# Reading a minibinder's interface with a Paenibacillus cupin

The starting design is a 92-residue minibinder that rests an extended loop and two helices against its target, a cupin domain-containing protein from Paenibacillus.

Target sequence: MTNLEVFSDLSERLDYNLPDLPLYVRKGSLHQFNNYAAVAHWHVDIEFIYVLQGSMNFSVNGTITRLHQDDGLFVNSQRLHYGYSLADQNDCVFLVVVIHPSILGEKTSYIHSYWGEKFGLTMADFLVLTAEVDWQRDTLLSIQKIYQEMHKEHTPLNPLRLASQALSLCATIGIIYNQVLGNLEY

Starting binder: ERERISYELDTSDIEEDDVDPVQYIAVIIQAHASGQDPFDVLPPTTTEGMVRHLRGLSPETLERFAEYLSEQFGIDPDEIRELVREFLDQAE

Predicted complex (target, then binder):
Amino acid sequence: MTNLEVFSDLSERLDYNLPDLPLYVRKGSLHQFNNYAAVAHWHVDIEFIYVLQGSMNFSVNGTITRLHQDDGLFVNSQRLHYGYSLADQNDCVFLVVVIHPSILGEKTSYIHSYWGEKFGLTMADFLVLTAEVDWQRDTLLSIQKIYQEMHKEHTPLNPLRLASQALSLCATIGIIYNQVLGNLEY
Amino acid sequence: ERERISYELDTSDIEEDDVDPVQYIAVIIQAHASGQDPFDVLPPTTTEGMVRHLRGLSPETLERFAEYLSEQFGIDPDEIRELVREFLDQAE
Repeated sequence: MTNLEVFSDLSERLDYNLPDLPLYVRKGSLHQFNNYAAVAHWHVDIEFIYVLQGSMNFSVNGTITRLHQDDGLFVNSQRLHYGYSLADQNDCVFLVVVIHPSILGEKTSYIHSYWGEKFGLTMADFLVLTAEVDWQRDTLLSIQKIYQEMHKEHTPLNPLRLASQALSLCATIGIIYNQVLGNLEY
Repeated sequence: ERERISYELDTSDIEEDDVDPVQYIAVIIQAHASGQDPFDVLPPTTTEGMVRHLRGLSPETLERFAEYLSEQFGIDPDEIRELVREFLDQAE
């Protein structure tokens, strides 16, 4: 039985961890889904995944990649995605960080008006993140850091630190965007 | 809430390489059952990926998937195949 909730248009129902911070962070595993396959879903939010243990296939808009332990994945806004594994595979345990573009501020602000569209159709559907590339390794560490911060003892500082860390993770959009443009220009 | 639909697909008898196309056909079936046009309700990048995958299916493979999903959704396999073909025709 899956505990993933979607609407009839396959958009996912997201219950953010903290009020007024459009950030969703969780630890999940494929064994929680029927036959180790999550339901296909999408959301406006961008998503980052880190594989803690095991491995899985991950589909984004019909392109499948294999994620291994300590690999990660960036999934762009509004792409249909889900993870799954062969029936004879062991579990895959992973971290998920989902960030809504409203974290960039008001839609009329420069940051949101310029970078908000990068959360969408103008970039690649996904990018596999590996520790072999410096900025990707930093991103993988940031995913883990956000998860750790969400699960520390509650203090008034946690929401501020989480907001800071989420914005820093959003800044990788600029790196990804430039990398896609460079590839296309060649 | 109970009014928001949780969607589940039984994948117990599906091979690893088949998970994507079976999920995409299930999406088409669900949109039709809700009276919705998939191209109106799904993001364009999603429908582009679905078209790419479904266009590559052999008639034999599509029949196998239609039979499998027929039992899950209670819809005639011929109707499922027609829904897929209509979806692909709209993509042109």

The binder's opening loop runs along the target's loops near Phe7 and Val39. Its first helix reaches the strands carrying target Ser59 and Tyr82, and its second sits by target Asn61 and Leu80.

Every structure here is modeled, and every binding outcome is a prediction from those models, not a measurement. Each step mutates the parent, meaning the best design so far.

## Step 1: A31L

Q: Does A31L make this a weaker binder?

A: No, a much stronger one is predicted. In the first helix, Ala31 has no steady contact, while leucine just reaches target Ser8 and Asp9. The opening loop also gains hydrogen bonds to the backbone of target Asn34 and Asn35, so the benefit may be partly indirect. A31L joins the parent.

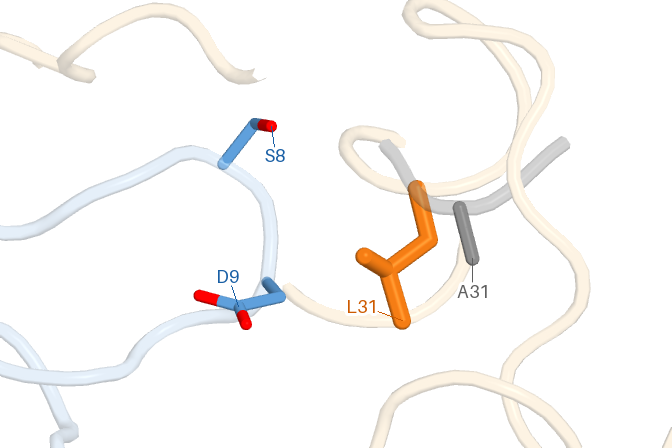
A31L beside target Ser8 and Asp9, with the old side chain gray, the new one orange and the target blue. Only one of the repeated predictions is pictured each time, with dashes for its possible hydrogen bonds; the text counts only contacts that most of the models share.

## Step 2: P43H

Q: Does P43H help or hurt?

A: It helps predicted binding. This loop proline touches target Trp42 and Gln78. Histidine keeps Gln78 and hydrogen-bonds to the backbone of target Gly120, which proline cannot do. Binder Thr45 loses some hydrogen bonds, but Leu31 settles against target Asp9 and Leu10. P43H is kept.

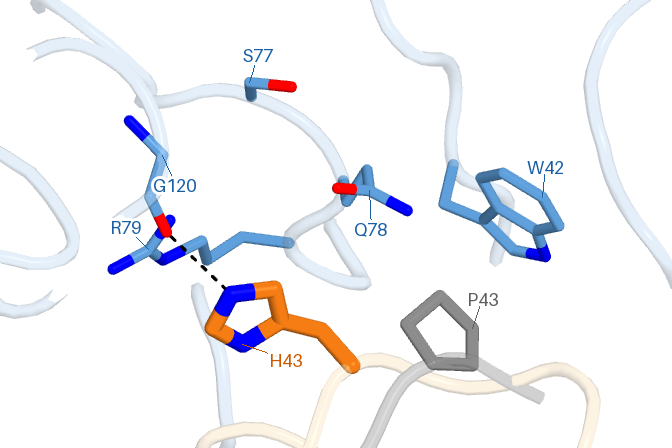
P43H with target Trp42, Gln78 and Gly120.

## Step 3: T46S

Q: Is the T46S variant's binding stronger or weaker?

A: Stronger, by prediction. In the second helix, serine preserves threonine's hydrogen bonds to target Asn61 and the Leu80 backbone. Dropping the methyl group costs packing against Leu80, but binder Met50 now meets that residue, perhaps because there is more room. T46S carries forward.

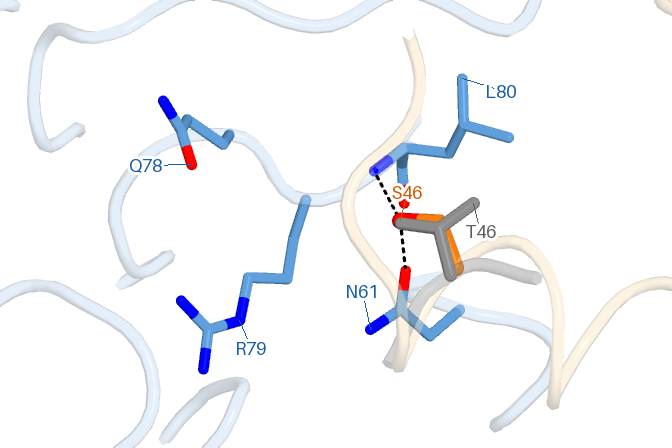
T46S with target Asn61 and Leu80.

## Step 4: Y7I

Q: Is Y7I an upgrade?

A: No, a large predicted downgrade. In the opening loop, Tyr7 lies against target Leu10 and Val39, whereas isoleucine reaches only Val39. A shorter, branched side chain seems unable to span this hydrophobic patch. The parent stays.

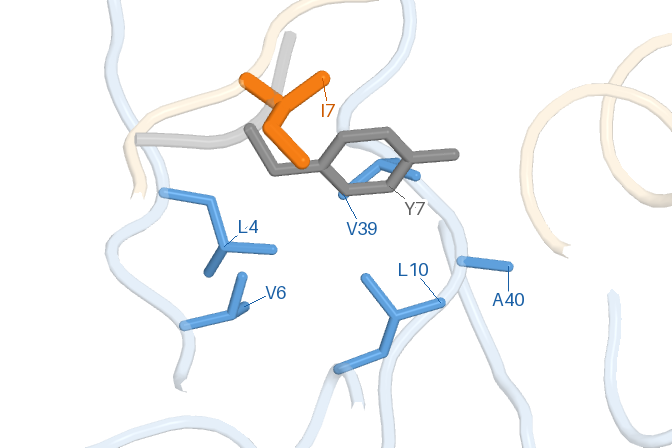
Y7I with target Val6, Leu10 and Val39.

## Step 5: Y7F

Q: Might the Y7F change weaken the binder?

A: Yes, it is predicted to be weaker, though less so than with isoleucine. Phenylalanine keeps both target Leu10 and Val39, supporting the value of a ring. The contacts don't explain why the missing hydroxyl matters. Tyr7 remains.

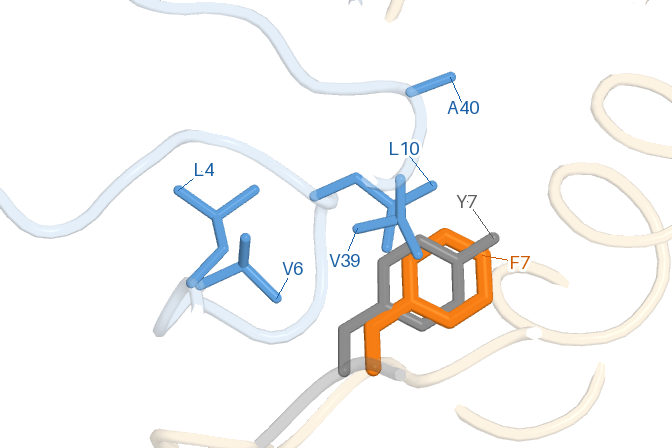
Y7F with target Val6, Leu10 and Val39.

## Step 6: L42Y

Q: Quick one: does L42Y improve binding?

A: No, predicted binding is far worse. Leu42, in a binder loop, only grazes target Trp42 and Leu80. Tyrosine may be too bulky here, but the variant cannot be placed reliably, so that is a guess. Leu42 stays.

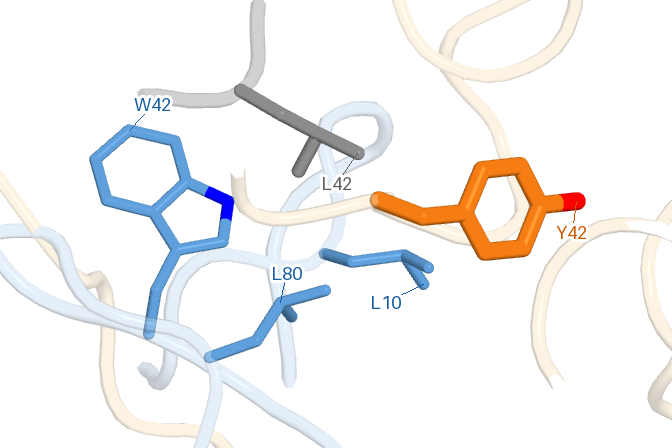
L42Y laid onto the parent's pose, near target Leu10, Trp42 and Leu80.

## Step 7: Q30V

Q: Does Q30V make this a weaker binder?

A: Yes, much weaker in the prediction. Gln30 merely brushes target Leu10, and the valine variant has no dependable modeled position. Valine's branching may unsettle the first helix, though the contacts cannot tell us. The mutation is dropped.

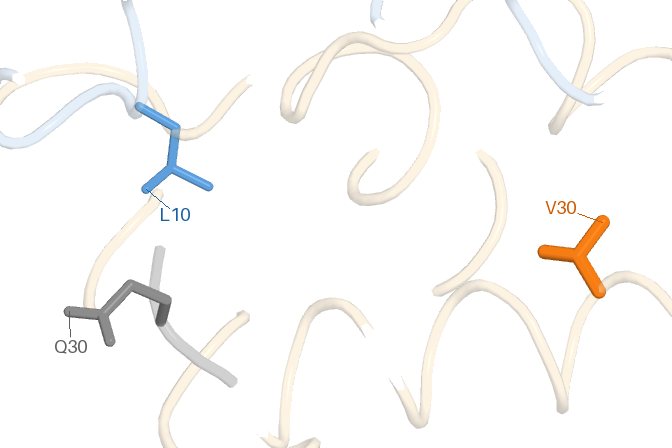
Q30V laid onto the parent's pose, near target Leu10.

## Step 8: L9A

Q: Does L9A help or hurt?

A: It hurts predicted binding. Leu9 lightly touches target Asn34 and Val39, while alanine instead makes a backbone hydrogen bond to target Asn35. Binder Tyr7 loses target Leu10, and Gln23 its bond to target Ala40, suggesting that leucine helps position other side chains. The parent stands.

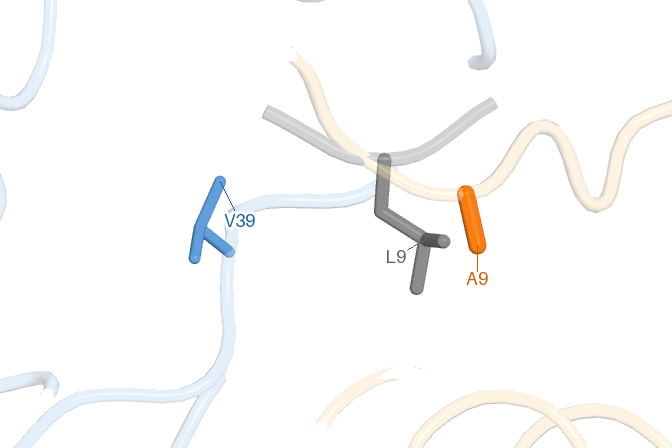
L9A beside target Val39.

## Step 9: D20Y

Q: Stronger or weaker: which describes D20Y's binding?

A: Far weaker, the model predicts. From the first helix, Asp20 hydrogen-bonds to target Ser59 and Tyr82 and touches Ile64. Tyrosine retains only the Ile64 contact. Those target hydroxyls probably suit a compact carboxylate better than a large ring. Asp20 stays.

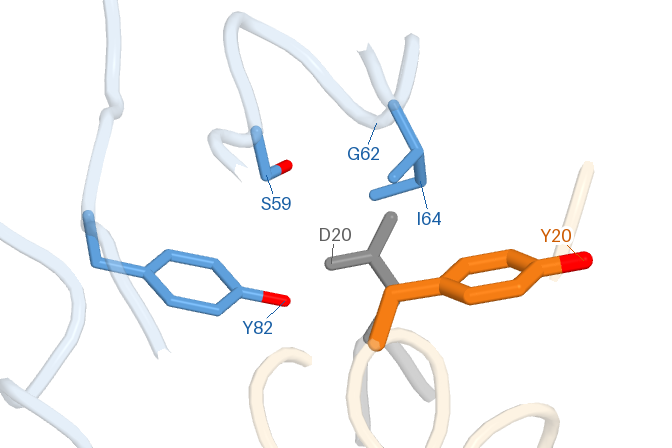
D20Y with target Ser59, Ile64 and Tyr82.

## Step 10: Y7R

Q: Is Y7R an upgrade?

A: No, a steep predicted downgrade. Arginine loses tyrosine's contact with target Leu10 and hardly reaches Val39. A flexible, charged side chain is likely a poor cover for this greasy surface. Tyr7 is retained.

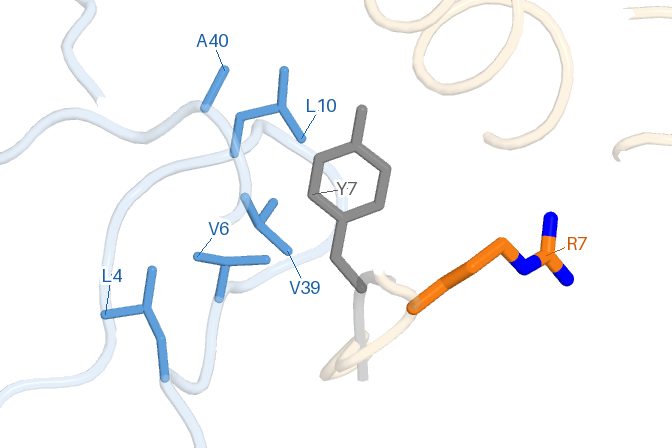
Y7R with target Val6, Leu10 and Val39.

## Step 11: I5L, E16D and V27H

Q: Could you tell me whether I5L, E16D and V27H together weaken the binder?

A: Yes, greatly, by prediction. In the opening loop, Leu5 keeps the backbone bond to target Val6 and adds Val39, while Tyr7 loses both Val39 and Leu10. In the first helix, the shorter Asp16 loses glutamate's hydrogen bond to target Asn57, and His27 adds target Ala40 to valine's Leu10 contact. No single mutation can be blamed, and none is kept.

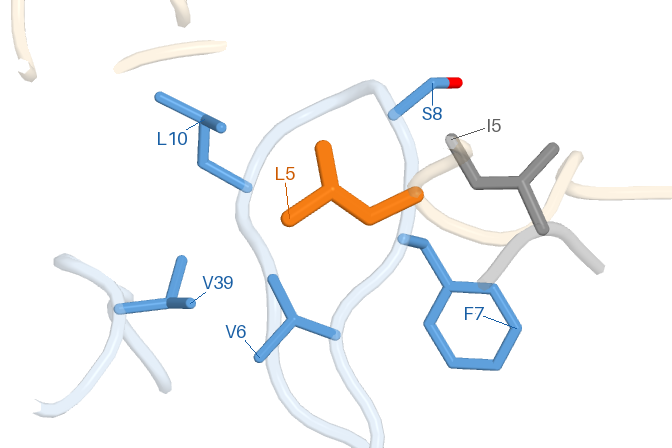
I5L near target Val6 and Val39, with the parent laid onto the new pose.

## Step 12: R2Y, L42F and H43M

Q: Quickly, do R2Y, L42F and H43M improve binding?

A: No, it is predicted to fall sharply. These loop mutations remove Arg2, which forms a salt bridge with target Asp9 and a hydrogen bond to Ser11. They also replace Leu42, near target Leu80, and His43, against target Gln78 and Leu121. No trustworthy pose emerges, leaving the cause open. The parent is unchanged.

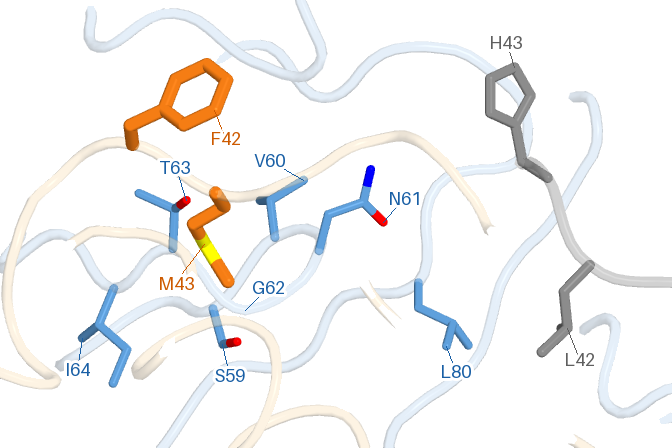
L42F and H43M laid onto the parent's pose, with target Asn61, Gly62 and Leu80.

## Step 13: S12V

Q: Does S12V make this a weaker binder?

A: Yes, far weaker in the model. Ser12 nestles against target Asn35, which valine scarcely touches, and binder Tyr7 loses target Leu10. A branched, nonpolar residue may shift the opening loop at this polar spot. Ser12 stays.

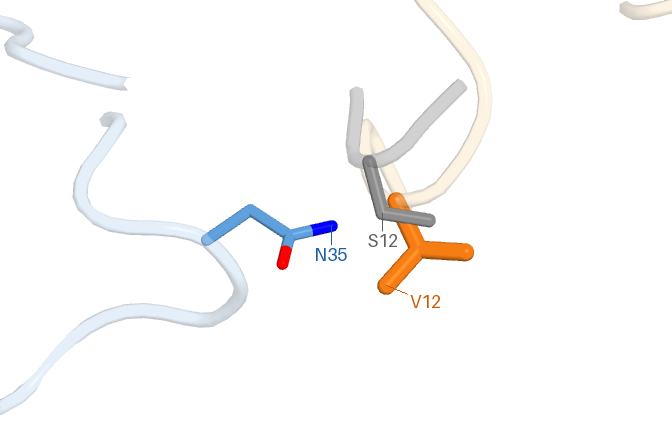
S12V beside target Asn35.

## Step 14: L31H

Q: Does L31H help or hurt?

A: It hurts predicted binding badly. Histidine keeps target Asp9 and hydrogen-bonds to its backbone, but gives up leucine's contact with target Leu10. Given alanine's showing too, this position seems to favor a sizable hydrophobic side chain. Leu31 remains.

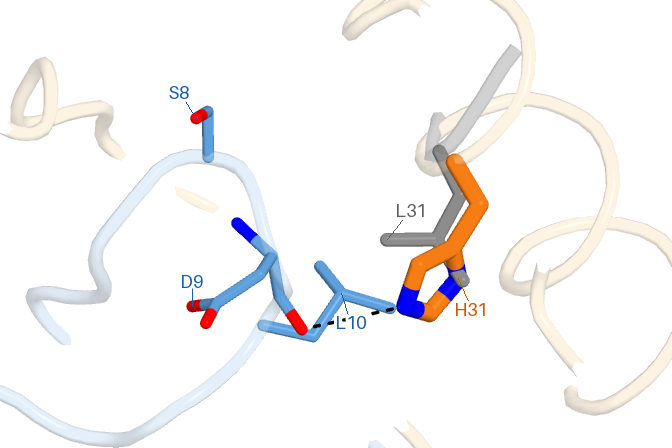
L31H with target Ser8, Asp9 and Leu10.

## Step 15: D20E, Y24D and S46D

Q: With D20E, Y24D and S46D, is binding stronger or weaker?

A: Weaker, as modeled. Glu20 preserves the side-chain bonds to target Ser59 and Tyr82. Asp24, also in the first helix, loses tyrosine's hold on target Gly62 and Leu80. Asp46 still bonds to the Leu80 backbone but no longer to target Asn61. Losing the ring is a plausible cause, though it isn't tested alone. All are discarded.

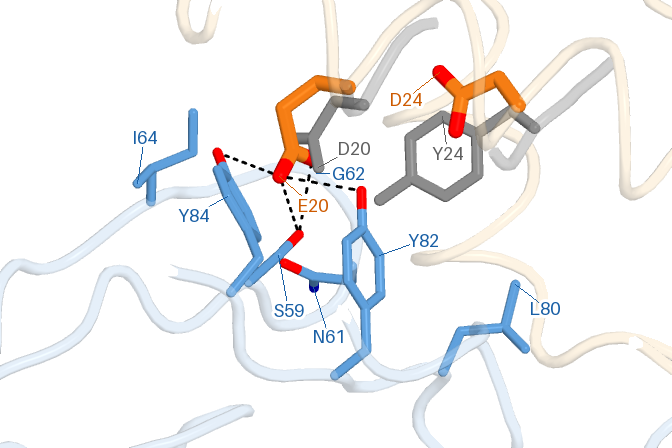
D20E and Y24D with target Ser59, Gly62, Leu80 and Tyr82.

## Step 16: R4L, T11I and T47I

Q: Are R4L, T11I and T47I an upgrade?

A: Yes, a predicted upgrade. In the opening loop, Leu4 keeps target Phe7 and Arg13, adds Glu5, and removes a positive charge that likely repelled Arg13. Ile11 sits against target Ala37, which threonine only brushed. Position 47, in the second helix, has no steady contact either way. The credit belongs to the group, and all carry forward.

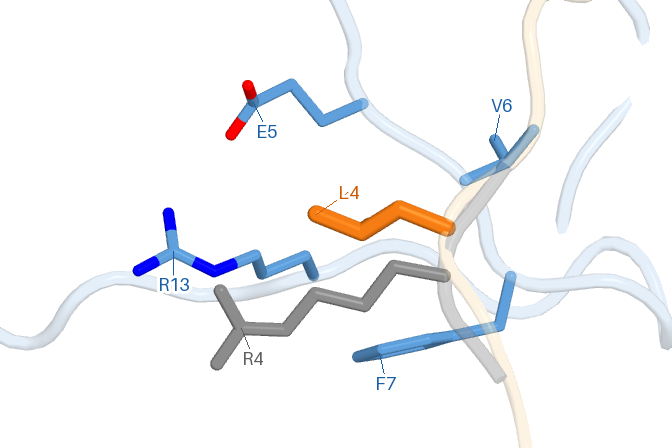
R4L with target Glu5, Phe7 and Arg13.

## The resulting design

The best design combines A31L, P43H, T46S, R4L, T11I and T47I. It is predicted to bind far better than the start, with a confidently modeled interface.

Final binder: ERELISYELDISDIEEDDVDPVQYIAVIIQLHASGQDPFDVLHPTSIEGMVRHLRGLSPETLERFAEYLSEQFGIDPDEIRELVREFLDQAE

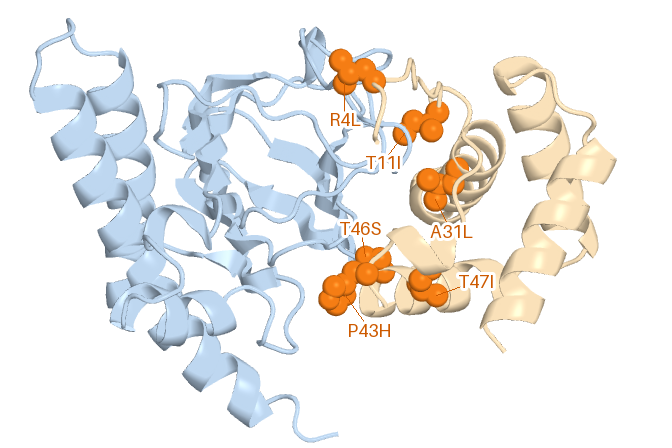
The final complex, with the target pale blue, the binder pale orange and the changed side chains as orange spheres.

## What this target wants

The predictions favor hydrophobic cover for target Leu10 and Val39: an aromatic ring, preferably tyrosine, at binder position 7, with leucines at 9 and 31. They also favor well-placed polar groups: a carboxylate at binder position 20 for target Ser59 and Tyr82, serine at 46 for target Asn61 and Leu80, serine at 12 for target Asn35, and histidine at 43 beside target Gln78.

Evidence from grouped mutations is less certain, but supports keeping binder Arg2, Glu16 and Tyr24 and using hydrophobic residues at 4 and 11.

The models argue against arginine or isoleucine at binder position 7, histidine at 31, tyrosine at 20 or 42, and valine at 12 or 30. Even a side chain that hardly meets the target can be costly to replace.